# Shaping a minibinder against a RidA family protein

Our target was a RidA family protein from Actinomycetes: MPIELLNPDGIPKPDVYRQVAVATGTRTVYLAGQEARTAEGQPVGADDLAAQIEQAYLNVATALSAVGGSFADIAKITLYVVDWKPEKMAAALGEPDLLVEVDATAVLP

We began with this 83-residue minibinder: SLNDRDATVEVGEFTLTADVSDIEPGDTGVFVFDLTDDDGNEYLVTLAVEKDADTGDYRATVFVAKKDPDTNRYTLTYNATIN

The predicted pose of the binder on its target:
């Protein structure tokens, strides 16, 4: 079932996106945030934001395929492009910075 | 529009074109566009093009992430699928 997109009266009506997405189905799928990593956990796209976004989205596709879903089933995506967060490992190791995380929610029949 | 070489999608007043000739059946190509509208709003637009493993048919989905200038974060409230 296609996602219904609309801009209701009373809030701005942008051209590039829509304010409301209506997804209809019986299964709501929440993905863990996807980073620019290979299946082995290796960061990809050092200093290359576009490459990191590509890999993160490919990882979303892989996660959705496990439940029979695809990009067409995604009701909402949030893309975080943030400063690397200093977890304990980062302070100790100086790892390559991951620039992005993609959170996705899908609805399936 | 989609063919064996190009995926072309209109997003607002923008026309986005991606070279899809290297996508193998069963694979997905992901293309990222950095756009700024006339009002100065910044977007990261992602075009995901899926090639069916059995038929070779294409399906394109567009994700629009608008930059929040206060938080430097992007959120998406729009997608579209084109067969």
């Amino acid at each position: 079932m296609p996602i219904e997109l609309l801009n209701p009266d009373g809030i701005p009506k942008p051209d590039v996106y829509r304010q409301v997405a209506v997804a209809t189905g019986t299964r709501t799928v929440y993905l863990a945030g996807q980073e620019a990593r290979t299946a082995e956990g290796q960061p990809v796209g050092a200093d290359d934001l576009a490459a990191q976004i590509e890999q993160a989205y490919l990882n979303v596709a892989t996660a959705l395929s496990a439940v029979g879903g695809s990009f067409a089933d995604i009701a909402k995506i949030t893309l975080y492009v943030v400063d690397w967060k200093p977890e304990k490992m980062a302070a100790a190791l100086g790892e390559p910075d991951l620039l992005v995380e993609v959170d996705a929610t899908a609805v399936l029949p | 529009s989609l063919n064996d070489r190009d995926a072309t999608v209109e997003v607002g007043e923008f026309t986005l074109t991606a070279d899809v000739s290297d996508i193998e059946p069963g694979d997905t190509g992901v293309f990222v566009f950095d756009l700024t509208d006339d009002d100065g709003n910044e977007y990261l637009v992602t075009l995901a093009v899926e090639k069916d493993a059995d038929t070779g048919d294409y399906r394109a989905t567009v994700f629009v992430a608008k930059k929040d200038p206060d938080t430097n974060r992007y959120t998406l409230t729009y997608n579209a699928t084109i067969n």

The site spanned a target loop around V16 and Y17, a helical patch including I53, Y57 and F71, and a strand running through I77 and L79. All the structures and binding changes I describe were computed predictions, not laboratory observations. Each round started from the template, the best design so far, and its substitutions were kept only if predicted binding improved.

## The target's strand and helices

We first changed A to L at position 7, L to G at 76 and Y to Q at 78. In the model, the binder appeared better at binding, and it became the template. Position 76 traded packing on target I77 for a backbone hydrogen bond with it. Position 78 left target Y17 and R18, packed against I3 and hydrogen-bonded to the backbone of A72, I74 and A75. Position 7 made no lasting contact, so the new strand pairing seemed the likelier explanation.

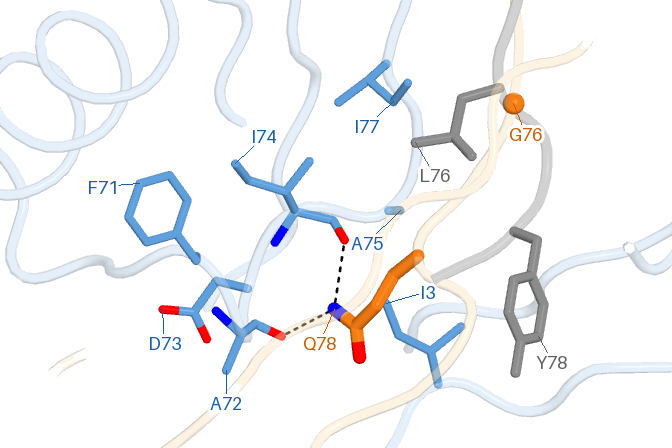
Y to Q at 78 and L to G at 76 near target I3, I74 and I77, with old side chains gray, new ones orange and target residues blue. In every panel, a dashed line is a polar contact in that particular model; only those that persist from model to model count as bonds in the text.

Next came V to L at position 32, D to R at 57 and A to L at 65, which improved predicted binding and were kept. Binder L32 reached target A50 as well as I53, and binder L65 settled against target I77 and L79, where alanine had only grazed L79. Position 57 had no stable contact. The longer hydrophobic side chains probably filled space better.

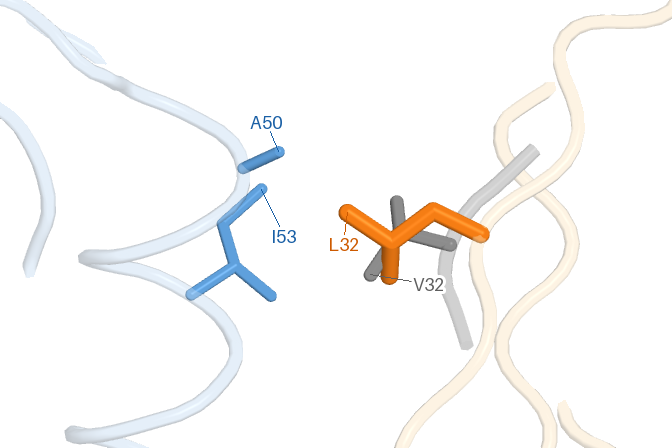
V to L at 32, beside target A50 and I53.

We examined F to W at position 63, Y to D at 74 and Q to L at 78, and the result was a large predicted loss. Position 63 lost target F71, position 74 lost its backbone bond to target L79, and position 78 gave up its hydrogen bonds. Leucine has no amide to stand in for glutamine's.

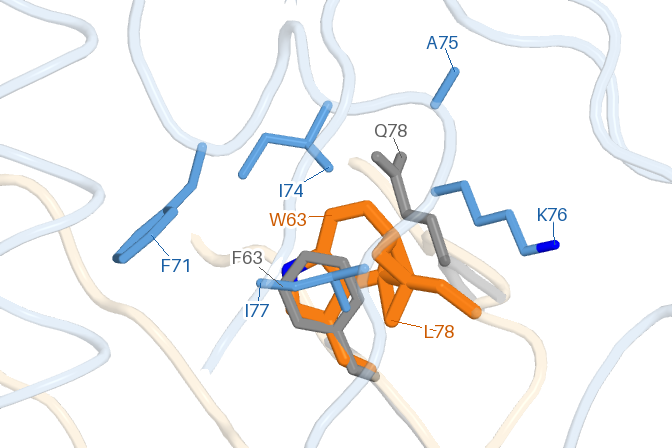
Q to L at 78 and F to W at 63 near target F71, I74 and I77, with the old binder overlaid on the new pose.

With G to A at position 12, F to R at 63 and K to N at 66, modelled binding appeared far worse. Binder A12 gained packing on target D15 and V16, and position 66 kept target Y17. Binder R63 bonded to the backbone of target F71 but no longer packed against that residue. A charge among hydrophobic neighbours may have been costly.

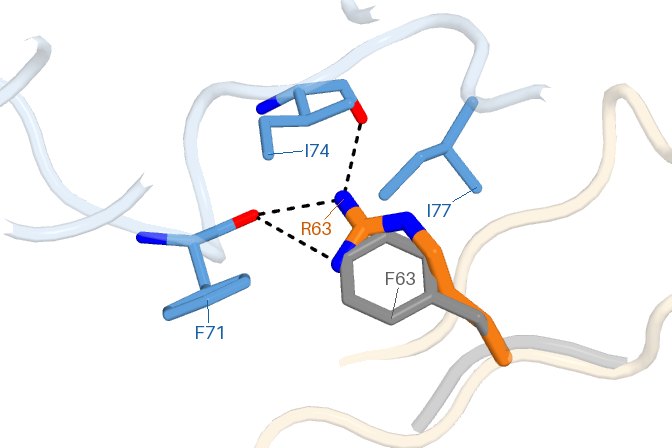
F to R at 63, beside target F71, I74 and I77.

## Around the target's Y17 loop

K to R at position 51, Y to L at 58 and N to Q at 79 strengthened predicted binding, giving a new template. Of the three, only position 79 touched the target consistently. One carbon longer than asparagine, the glutamine packed on target L5 and Y17 and bonded to the R18 backbone, plausibly explaining the gain.

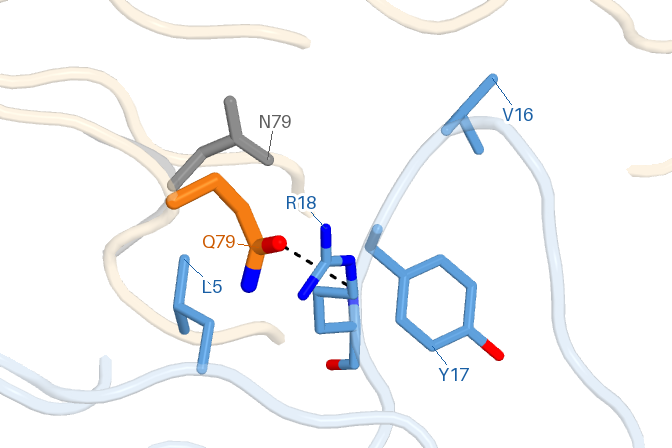
N to Q at 79, beside target L5, Y17 and R18.

For E to D at position 50, R to L at 59 and Q to M at 79, the computed result was rough parity, so the template stayed. Positions 50 and 59 largely let go of target S70, F71 and A72. Binder M79 lost the hydrogen bond but lay against target L5, Y17 and R18. The lost contacts were apparently dispensable or compensated.

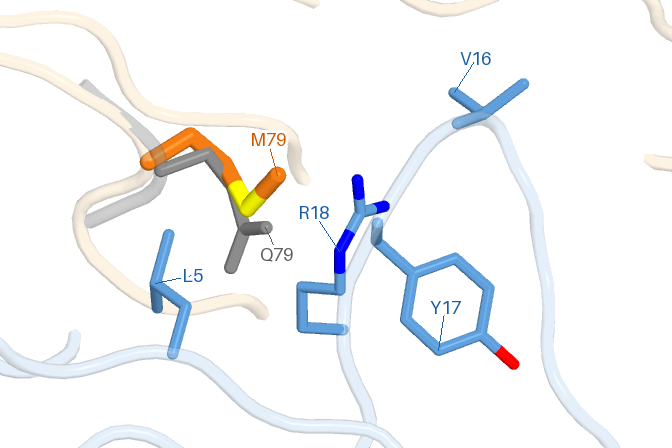
Q to M at 79, beside target L5, Y17 and R18.

We then restored three starting residues: G to L at position 76, Q to Y at 78 and Q to N at 79. In the model, this left binding far worse. Binder Y78 swung back toward target Y17 and R18, abandoning glutamine's hydrogen bonds, while binder N79 shifted to target I3 and I74. Position 76 kept its backbone bond, which therefore did not require glycine.

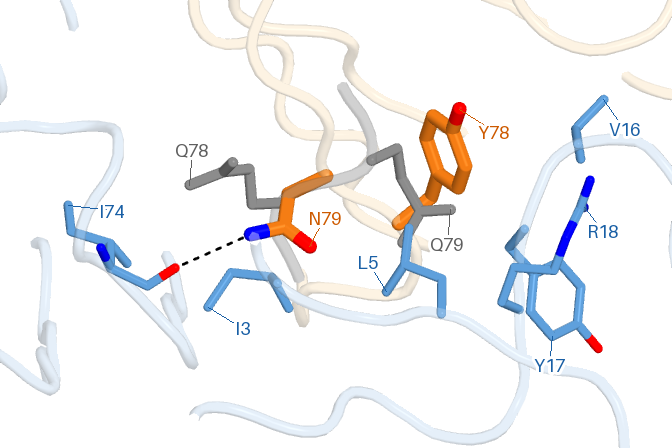
Q to Y at 78 and Q to N at 79 near target I3, Y17 and I74, with the old binder overlaid on the new pose.

L to F at position 65, N to G at 72 and Q to F at 79 sharply impaired predicted binding. Binder F65 added contact with target T78, but position 72 lost its packing on target V81. Position 79 exchanged target L5, Y17 and R18 for V16 alone, perhaps because a rigid ring could not follow glutamine's path.

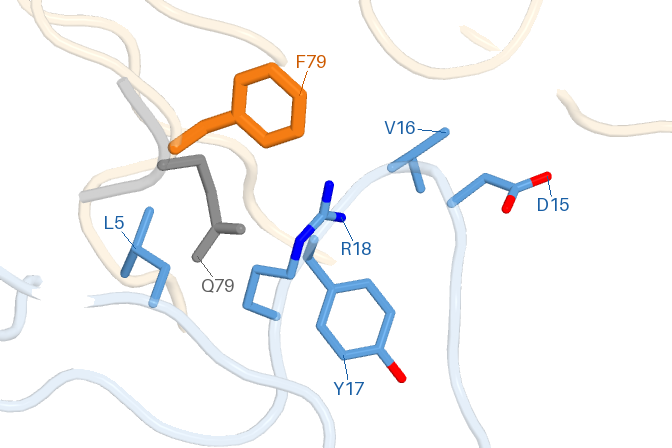
Q to F at 79, beside target L5, V16 and Y17.

## The hydrophobic patch and neighbouring strand

We examined L to A at position 32, F to Y at 63 and Y to F at 74, and found a predicted loss. Binder A32 fell short of target A50 and barely reached I53. The two rings kept their contacts and even added some, so the missing packing was a plausible cause, though not an isolated one.

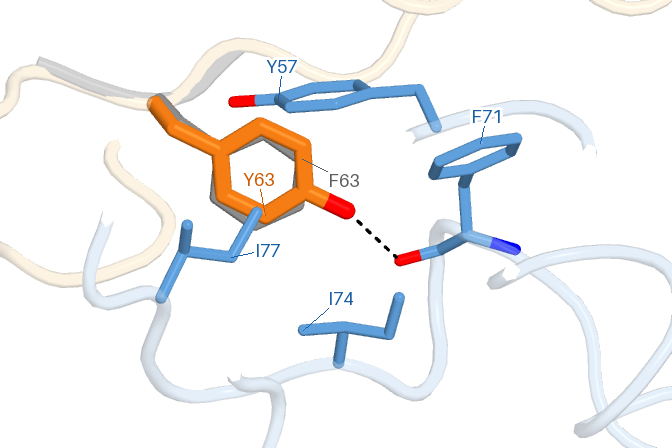
F to Y at 63, beside target F71, I74 and I77.

V to A at position 11, F to I at 63 and G to Q at 76 appeared to leave modelled binding much weaker. Binder A11 only brushed target V16, and binder I63 lost target I74 and I77. New contacts from position 76 to target K76 and I77 evidently did not compensate.

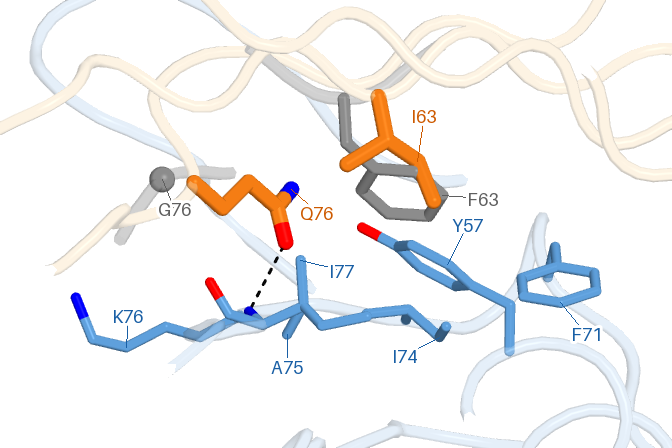
G to Q at 76 and F to I at 63, near target F71, K76 and I77.

E to D at position 50, R to L at 73 and Y to V at 74 impaired predicted binding. These shorter side chains lost packing on target F71, T78 and V81, respectively. The backbone bond to target L79 survived, suggesting that side-chain cover mattered alongside strand pairing.

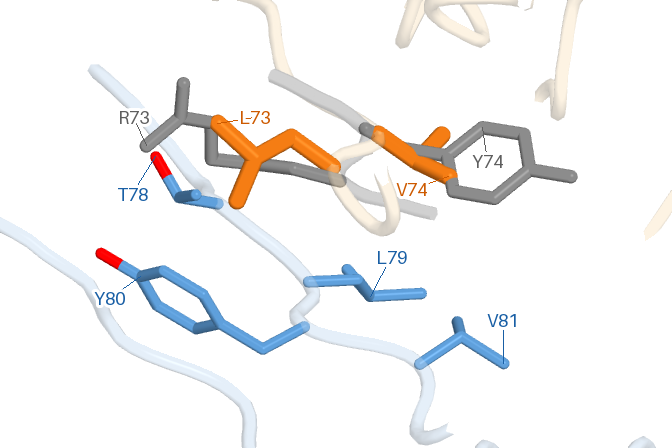
Y to V at 74 and R to L at 73, along target T78 to V81.

For E to R at position 10, L to F at 65 and Q to Y at 78, the result was a large computed loss. Position 10 made no lasting contact, and position 65 kept its packing. Tyrosine at 78 again turned toward target Y17 and R18, and forfeiting glutamine's bonds seemed the likeliest cost.

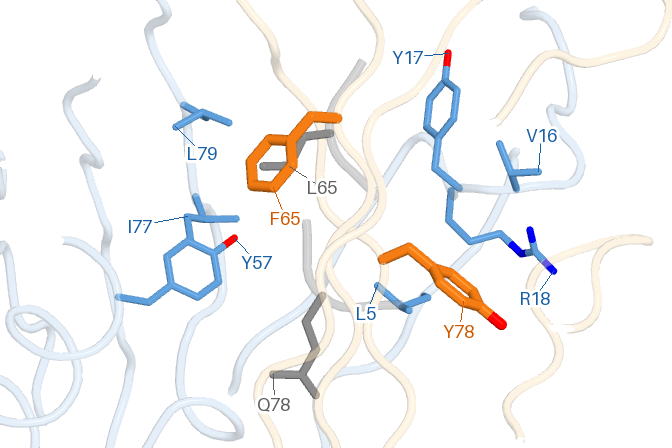
Q to Y at 78 and L to F at 65, near target Y17, R18, I77 and L79.

With A to L at position 48, R to H at 59 and L to N at 65, binding appeared worse in the model. Position 48 gained target Y57, while position 59 lost target S70 and A72. Binder N65 replaced packing on target I77 and L79 with a hydrogen bond to the I77 backbone, probably a poor trade on a greasy surface.

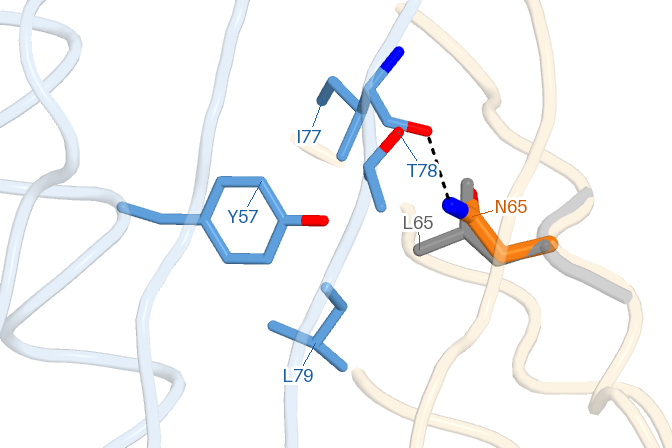
L to N at 65, beside target I77 and L79.

## Across the loop, helices and strand

V to E at position 11, R to H at 73 and Q to F at 79 weakened predicted binding. The charged binder E11 left hydrophobic target V16, and position 73 lost target T78. Binder F79 touched target V16 and Y17, but its ring could not hydrogen-bond to R18 as glutamine had.

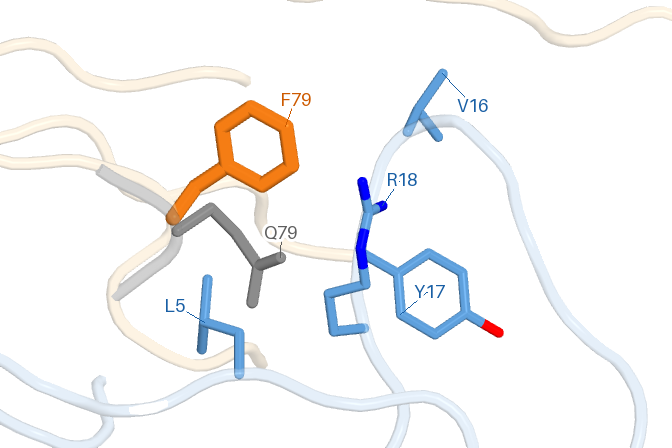
Q to F at 79, beside target V16, Y17 and R18.

We examined A to L at position 48, E to F at 50 and T to F at 61, and the predicted loss was large. All three still packed on target F71, but binder T28 lost that residue, and binder R59 lost target S70 and A72. The combined bulk may have crowded the helix.

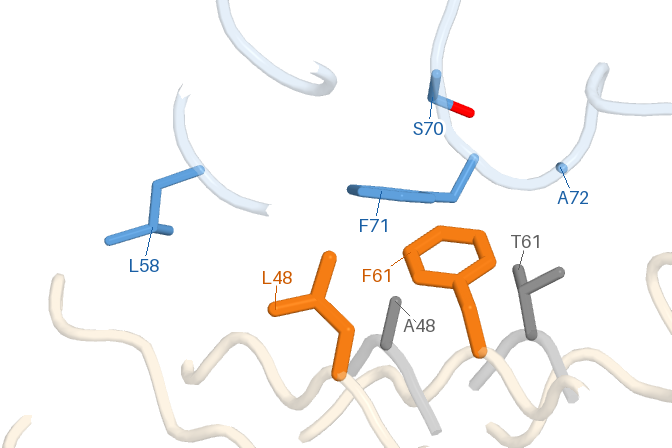
T to F at 61 and A to L at 48, near target F71 and A72.

G to A at position 76, Q to P at 78 and Q to E at 79 left modelled binding far worse. Proline has neither a backbone NH nor a side-chain amide, and position 78's hydrogen bonds disappeared. Positions 76 and 79 kept theirs, though 79 lost target L5. Binder T75 also lost its bonds to the target strand.

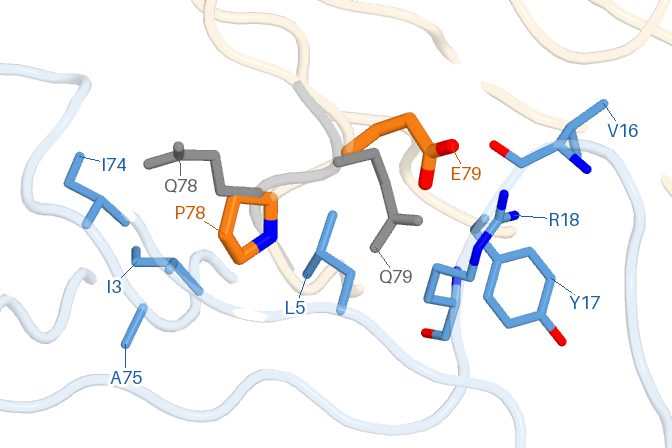
Q to P at 78 and Q to E at 79, near target I3, Y17, R18 and A75.

A to I at position 48, R to I at 59 and Y to H at 74 reduced predicted binding. Position 48 gained target Y57, but position 59 disengaged. Binder H74 kept its backbone bond while its packing moved from target V81 to L79. These contacts singled out no cause.

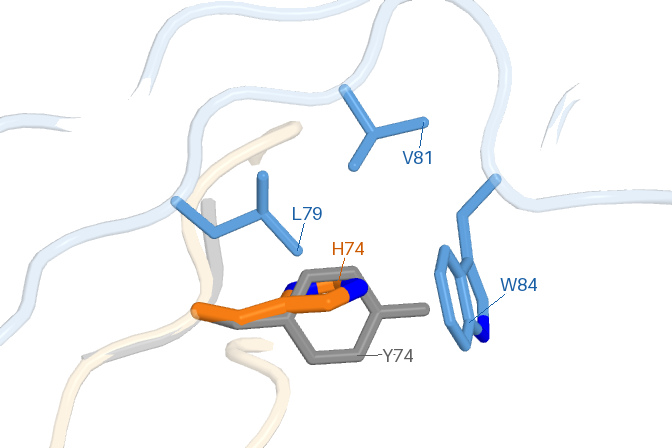
Y to H at 74, beside target L79, V81 and W84.

For V to I at position 30, L to M at 32 and L to A at 65, the computed result was a loss. Positions 30 and 32 touched more of the target helices, but binder A65 barely reached target I77, and binder T75 lost its hold on target I77 and T78. Leucine at 65 may have supported the strand pairing.

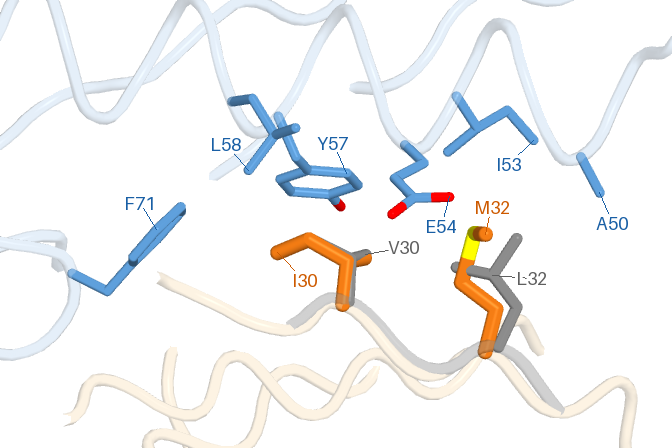
V to I at 30 and L to M at 32, near target I53, E54, Y57 and F71.

## What this target wanted

The best design came from the fifth round and also carried the substitutions of the first two. It had a confidently modelled interface and far better predicted binding than the start.

Its sequence was: SLNDRDLTVEVGEFTLTADVSDIEPGDTGVFLFDLTDDDGNEYLVTLAVERDADTGRLRATVFVLKKDPDTNRYTGTQQATIN

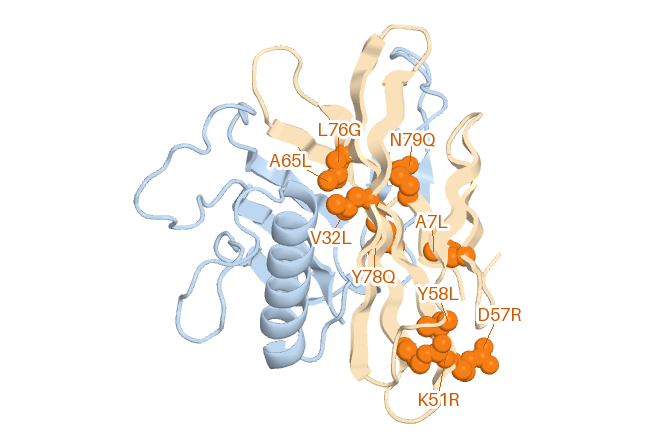
The final complex, with the target pale blue, the binder pale orange and side chains that differ from the start as orange spheres.

Substitutions always came in threes, so lessons about single positions remained inferences. The predictions favored binder positions 72 to 78 pairing with the target strand, with glycine at 76, a glutamine at 78 bonding to target backbone, and arginine and tyrosine at 73 and 74 covering the strand. At 79 they favored a long, flexible, uncharged side chain against target L5 and Y17: glutamine, or possibly methionine.

They also favored hydrophobic packing of the right size: phenylalanine at 63 across target F71, I74 and I77, leucines at 32 and 65, and valine at 11 against target V16. They disfavored shrinking those side chains, putting polar ones in their place or enlarging 63 and 65, as well as piling bulk around target F71 and giving up the hydrogen bonds of binder Q78.